Tuning a nanobody against a TonB C-terminal domain

A histidine on a helix sits in the middle of this site, between a partly hydrophobic patch and a neighboring arginine. The target is a TonB C-terminal domain-containing protein from Gammaproteobacteria, possibly just one domain of it, and the binder is a nanobody. The structures here are models, so every effect on binding is a prediction too.

Target sequence: MDNYLSRLHRHLSEHFKYPRRAKRRNIEGTPVVEFELDRNGKLISSNLSGSSDERLLDEAALAFIKESEPMPPVPDSMKGDRFSYTIPIRYELK

Starting nanobody: QVQLQESGGGLVQAGGSLRLSCAASEHTSSFSALGWFRQAPGKEREFVAAIFVRFDATYYADSVKGRFTISRDNAKRTQYLQMSSLKPEDTAVYYCAAKRRAATLYTEENYDYWGQGTQVTVSS

In silico complex, binder last:
């Protein structure tokens, strides 16, 4: 059960924050971020692959990924030197 | 005070299906993760399924992969466990759980809130 993707999701959950302005205004959405890591968990690139139609949340999602750096290091059992992920980020209140 | 209550347990023949529900006193979005555990007589409670709420990322024990599906409905404050292809060894009391802390999903000590359990009995 303790594979890298689960460790990555756990790490991101620890860093997740709902933007105060969005929470106060009851703004919800699910931006989708695509990002790439090196073996040390360093962010190589990130981009918004799916908009929530709420600029505030789209910007928050990109910032959240960048601010979560460094990610957990990728284990030797996973081959390669670039690792891509596409992750929806659910901003829900109700 | 967070309250969780399971429902939907019962007696079912092997190969059958059953859907468990877990009603919560809060929206599921208030938790970082939701989970299901089970305990057969004379055994320790074991992990069944979990979801990281923020990412809709689901995880399953090897013994139930492909047969069970965890899901949630935030508006209804409910999480679900859809069980299919049931086997006698799935017989257990099933507990729903929730937690706010980001921590390992399969470890019961990491879950702060628990239901009282619902019995599932699978006959051959």
């Amino acid at each position: 059960m303790d594979n890298y993707l689960s460790r990555l999701h756990r790490h991101l959950s620890e860093h997740f924050k709902y933007p105060r302005r969005a929470k106060r205004r009851n703004i919800e959405g699910t931006p989708v971020v695509e990002f790439e890591l090196d073996r040390n968990g360093k962010l190589i690139s990130s981009n918004l692959s799916g908009s929530s139609d709420e600029r505030l949340l789209d910007e928050a999602a990109l910032a959240f990924i960048k601010e979560s750096e460094p990610m957990p290091p990728v284990p030797d059992s996973m081959k390669g030197d670039r690792f891509s992920y596409t992750i929806p980020i659910r901003y829900e209140l109700k | 005070q967070v309250q969780l209550q399971e429902s939907g347990g019962g007696l079912v023949q092997a190969g059958g299906s059953l859907r468990l529900s877990c009603a919560a006193s809060e929206h599921t979005s208030s938790f970082s993760a939701l989970g299901w555990f089970r305990q057969a007589p004379g055994k320790e409670r074991e992990f069944v399924a979990a979801i990281f709420v923020r990412f809709d990322a689901t995880y399953y024990a090897d013994s139930v992969k492909g047969r069970f599906t965890i899901s949630r409905d935030n508006a209804k404050r409910t999480q679900y466990l859809q069980m299919s292809s049931l086997k006698p060894e799935d017989t257990a009391v099933y507990y729903c759980a929730a937690k706010r802390r980001a921590a390992t999903l399969y470890t019961e000590e990491n879950y702060d809130y628990w239901g009282q359990g619902t019995q599932v009995t699978v006959s051959s």

Numbering runs sequentially along each chain, without an antibody scheme. All swaps are in the binder, and each variant is built on and compared with the current lead, initially the starting nanobody.

Q: What does R101→K do in CDR3, where the arginine has no lasting contact with the target?

A: Predicted affinity is essentially unchanged, and the swap is not kept. Lysine makes no lasting contact either and preserves the positive charge.

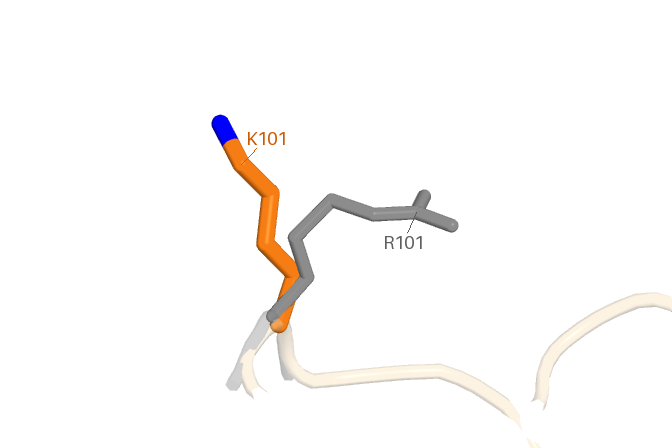
R101→K, with no target residue near enough to draw; close-ups show old side chains in gray, new ones in orange and target residues in blue. Dashes in these pictures mark polar contacts in a single prediction; the text follows the consensus of the predictions, so the two can differ.

Q: What about F55→I with Y59→G in CDR2? F55 nestles among the target's H9, L12, S13, F64, I87 and I89, while Y59 lies against its M1 and S6 and hydrogen-bonds to H9.

A: Computed binding goes down sharply, and both swaps are dropped. The model cannot place this variant reliably. Losing two aromatic rings probably removes too much contact surface, though their shares cannot be separated.

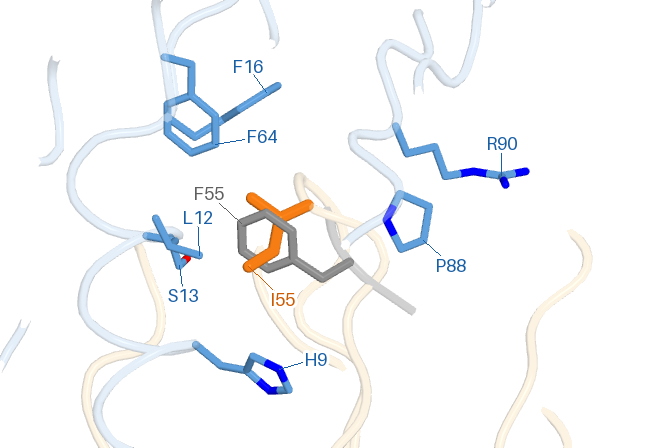
F55→I near target residues including H9, L12, S13 and F64.

Q: How does F55→M fare in that same patch, paired with A103→I in CDR3, where alanine grazes the target's R10?

A: Predicted affinity decreases greatly, so the lead stands. No dependable binding position emerges. Flexible methionine may be a poor substitute for a flat ring, or isoleucine may crowd position 103.

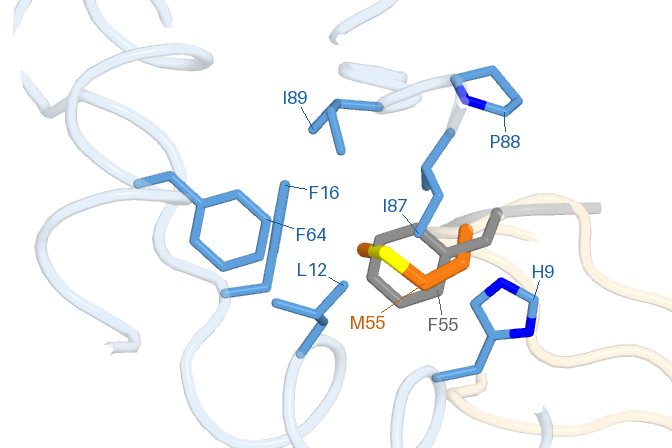
F55→M near target residues including H9, L12, F64 and I89.

Q: What happens when R101→K, again without target contact, accompanies T104→D in CDR3, where threonine hydrogen-bonds to the target's R10?

A: Predicted affinity increases, and the current lead takes both swaps. K101 still has no steady partner, and D104 only brushes R10. Since R101→K alone was neutral, aspartate is the likely contributor. Its negative charge may attract R10 even without a salt bridge.

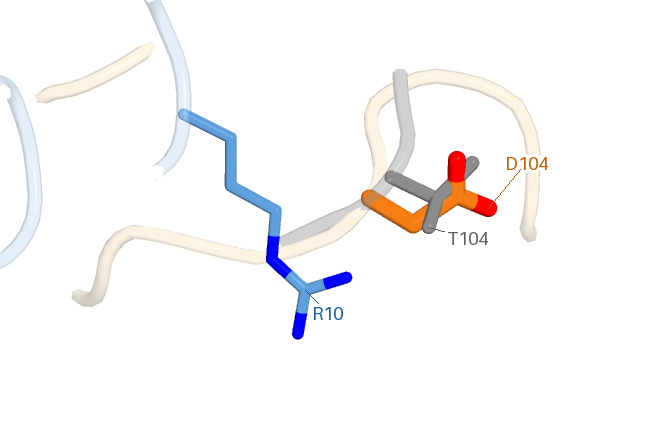
T104→D beside the target's R10.

Q: What comes of F55→I, in the patch around the target's L12 and F64, with A103→Y at the edge of its R10?

A: There is a large decrease in predicted affinity, and neither swap is retained. The arrangement of the complex becomes uncertain. A smaller side chain at 55, a much bulkier one at 103, or both could be responsible.

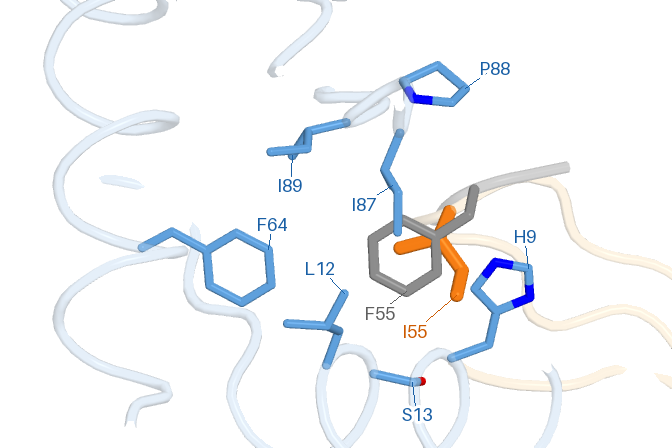
F55→I among target residues including H9, L12, F64 and I87.

Q: How do D104→R and Y106→K behave in CDR3? D104 lightly meets the target's R10, and Y106 skims its M1 and S6.

A: Computed binding goes down, leaving the lead as it is. R104 presses against R10 and K106 against M1, while the binder's N74 gains a hydrogen bond to the target's E92. Repulsion between the arginines plausibly outweighs the added contact, though losing the tyrosine may also matter.

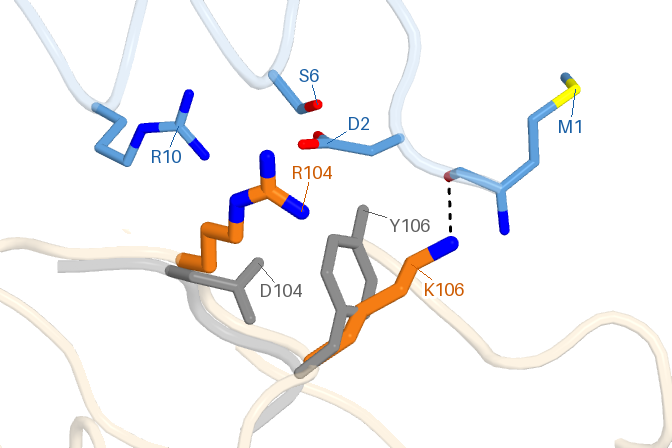
D104→R and Y106→K with the target's M1, D2, S6 and R10.

Q: What follows S29→Y in CDR1 and F52→K in CDR2? S29 touches the target's E92 and hydrogen-bonds to its L93 backbone, while F52 rests on its H9, R10 and S13.

A: Predicted affinity decreases steeply, and the pair is discarded. The modeled placement is too uncertain to read contacts from. Lysine would bring positive charge near R10, and tyrosine may be too large for serine's spot.

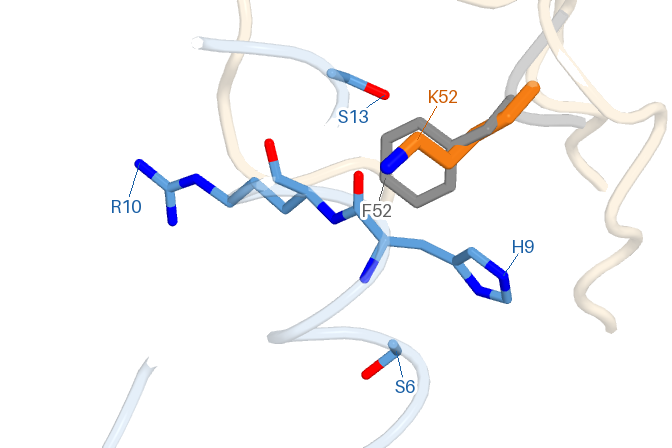
F52→K near the target's H9, R10 and S13, with the variant overlaid on the earlier design's pose.

Q: And F52→Q with R54→K, both in CDR2? F52 covers the target's H9, R10 and S13. R54 leans on its F16 and shares a backbone-to-backbone hydrogen bond with its R90.

A: Computed binding goes far down, so the lead stays. Again the model offers no trustworthy complex. Glutamine lacks a ring to lay against the helix, and lysine keeps the charge but lacks arginine's flat end, which may suit F16.

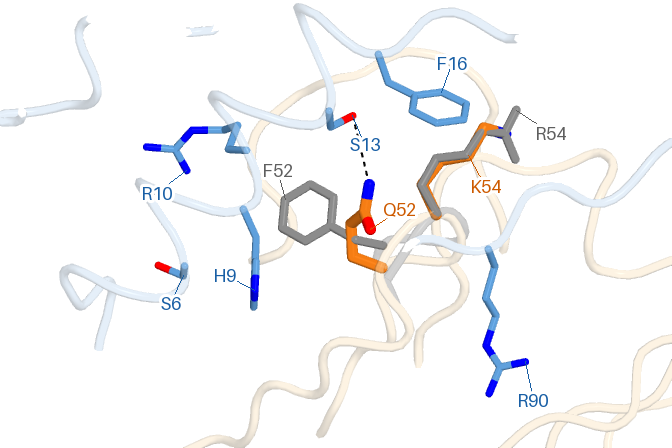
R54→K and F52→Q near target residues including H9, R10, F16 and R90.

Q: What does D104→G do alone, given aspartate's light contact with the target's R10?

A: Predicted affinity decreases, and D104 stays. Glycine also just grazes R10, so the contacts hardly distinguish them. The result fits a useful negative charge here, although glycine could also loosen the loop.

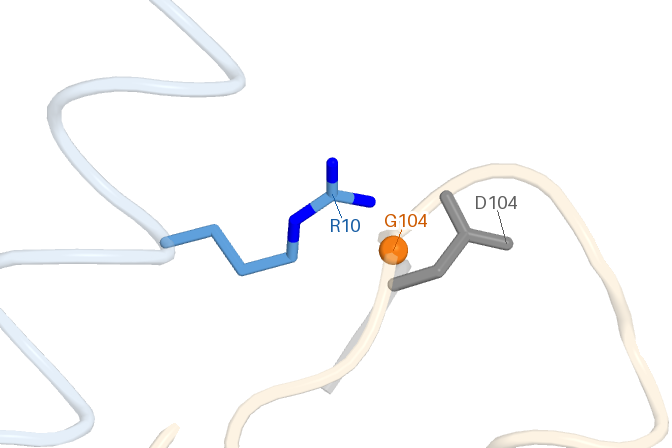
D104→G next to the target's R10.

Q: What is the effect of A103→G and E108→A in CDR3? A103 brushes the target's R10, and E108 has no steady target contact.

A: Computed binding goes up, and both swaps enter the current lead. G103 lightly meets R10 and now E14, while A108 remains without a steady partner. Glycine may let the loop settle against the helix, but removing the charge at 108 could matter as much.

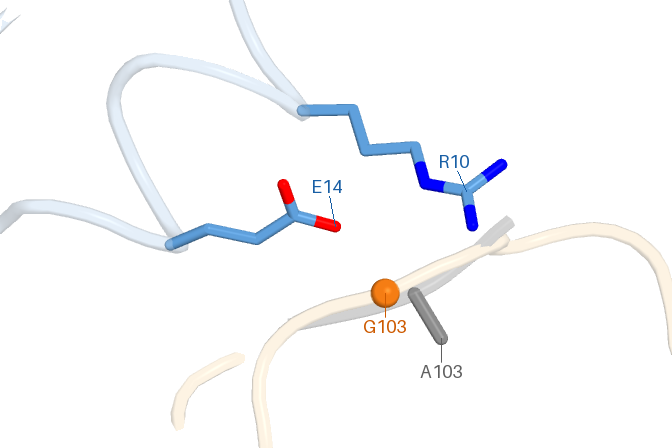
A103→G beside the target's R10 and E14.

Q: How do F52→N and A57→D fare in CDR2, where both original residues lie on the target's H9 and F52 also reaches its R10 and S13?

A: A steep decrease in predicted affinity rules the pair out. The variant has no convincing modeled position. Both swaps put polar groups where nonpolar ones covered H9, and burying them is probably costly.

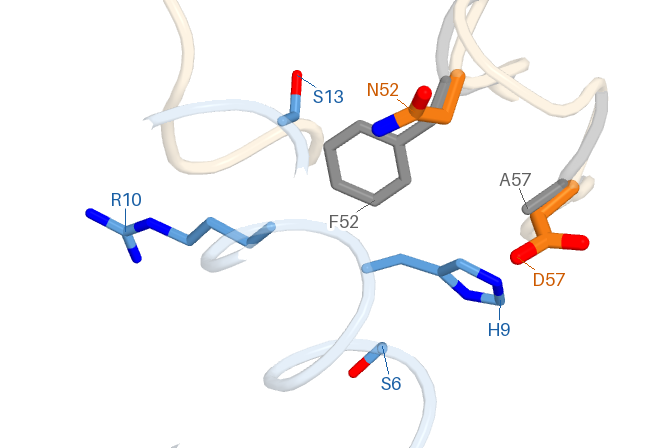
F52→N and A57→D near the target's H9, R10 and S13, with the variant superimposed on the earlier design's pose.

Q: What about S32→N in CDR1, where serine makes glancing contact with the target's S13?

A: Computed binding goes down, and serine remains. N32 forms a hydrogen bond to S13, but the binder's A102 loses its close contact with that residue, and its Y59 loses a hydrogen bond to the target's S6 backbone. The new bond seems to come at the expense of the surrounding fit.

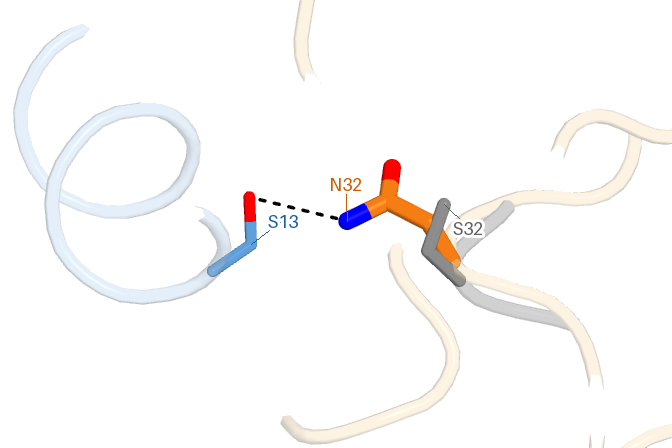
S32→N beside the target's S13.

Q: What happens with S32→G and G103→T? S32 skims the target's S13, and G103 its R10 and E14.

A: Predicted affinity decreases by a wide margin, and neither swap is adopted. G32 has no steady contact, T103 still grazes R10 and E14, and the binder's A102 no longer rests on the target's S13 and E14. Branched threonine may displace its neighbor, though the glycine at 32 could contribute.

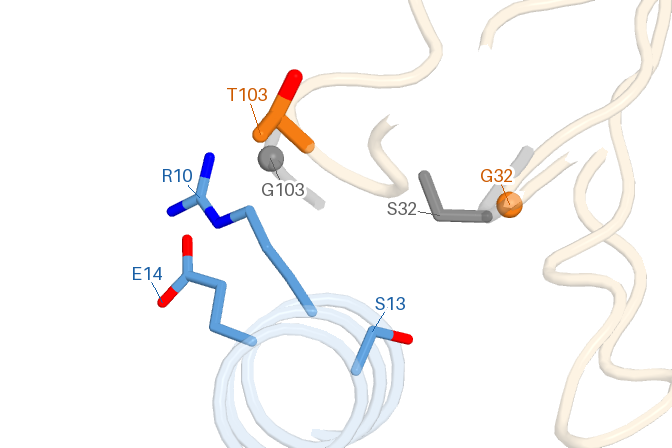
G103→T and S32→G with the target's R10, S13 and E14.

Q: What does L105→I do in CDR3, where leucine has no lasting target contact?

A: Predicted affinity increases, and the swap joins the current lead. I105 has no lasting contact either, but the binder's Y106 gains a hydrogen bond to the target's S6. Isoleucine branches closer to the backbone, which may steer the loop and position that tyrosine.

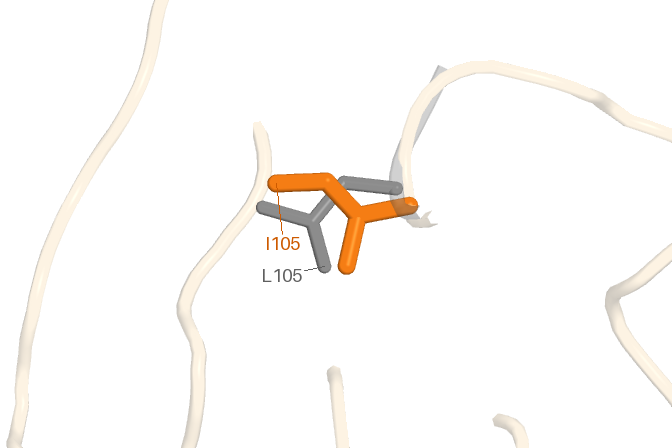
L105→I, with no target residue close enough to show.

Q: What results from F55→N, in the patch around the target's L12, F64 and I89, together with D104→S beside its R10?

A: Computed binding goes down a long way, and the lead is unchanged. The model finds no reliable fit. Polar asparagine probably suits the greasy patch poorly, and serine gives up the charge near R10.

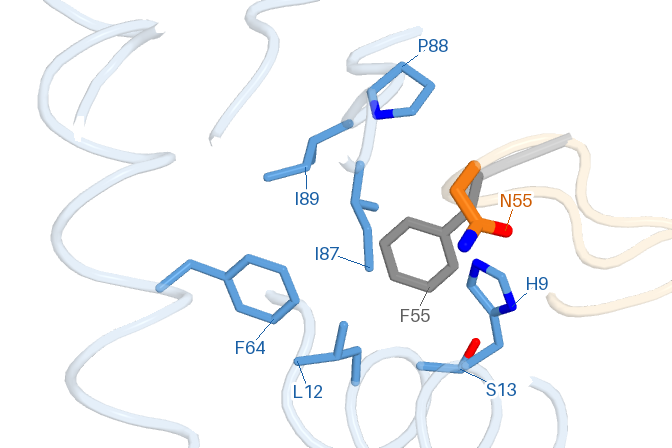
F55→N near target residues including H9, L12, F64 and I89, with the variant laid over the earlier design's pose.

Q: What does F55→I do by itself, replacing the ring that meets the target's H9, L12, S13, F64, I87 and I89?

A: Predicted affinity decreases, so F55 stays. I55 holds on to only H9 and I87. The binder's F52 gains contact with S13 and its G103 backbone hydrogen-bonds to the target's E14, but its A102 loses S13 and its Y106 loses the bond to S6. Hydrophobicity alone seems insufficient without the ring's reach.

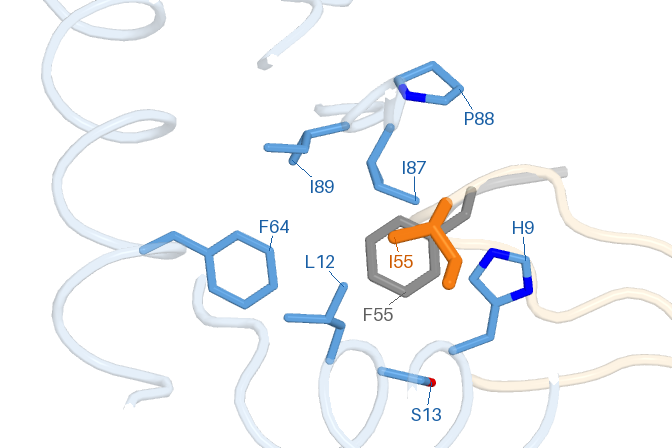
F55→I amid target residues including H9, L12, F64, I87 and I89.

The best design overall carries R101→K, A103→G, T104→D, L105→I and E108→A, all in CDR3. Its predicted affinity is far above that of the start, and its interface is modeled with confidence.

Final nanobody: QVQLQESGGGLVQAGGSLRLSCAASEHTSSFSALGWFRQAPGKEREFVAAIFVRFDATYYADSVKGRFTISRDNAKRTQYLQMSSLKPEDTAVYYCAAKRKAGDIYTAENYDYWGQGTQVTVSS

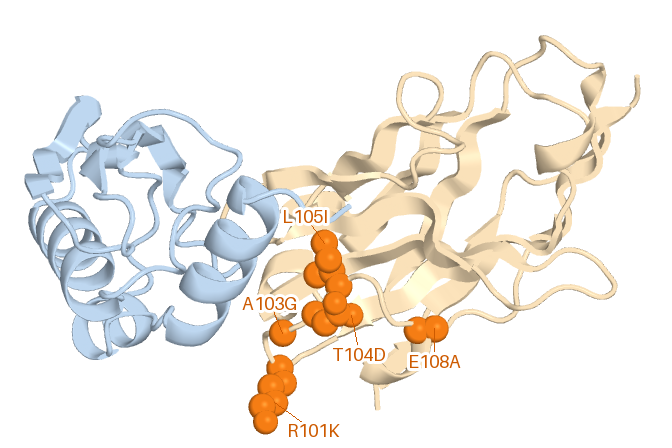
The whole final complex, with the target in pale blue, the binder in pale orange and side chains that differ from the start as orange spheres.

Q: What does this target want from a binder?

A: The predictions favor an aromatic CDR2 around the target's H9. The binder's F55 fills the patch formed with L12, F64, I87 and I89, and no replacement tried matches it. F52 and A57 give H9 nonpolar cover and Y59 hydrogen-bonds to it, though these were changed only in pairs.

Farther along, the models retain the binder's R54 against the target's F16, salt bridges from its D56 to R90 and its R72 to E92, and hydrogen bonds from its S29 and N74 to the backbone of the target's tail.

In CDR3, the predictions favor small residues at 102 and 103 against the helix, an acid at 104 near the target's R10, and isoleucine at 105 beside a tyrosine that reaches M1 and S6. They argue against positive charge near R10, polar replacements over H9, and trading serine at 32 for a hydrogen bond that disturbs neighboring contacts.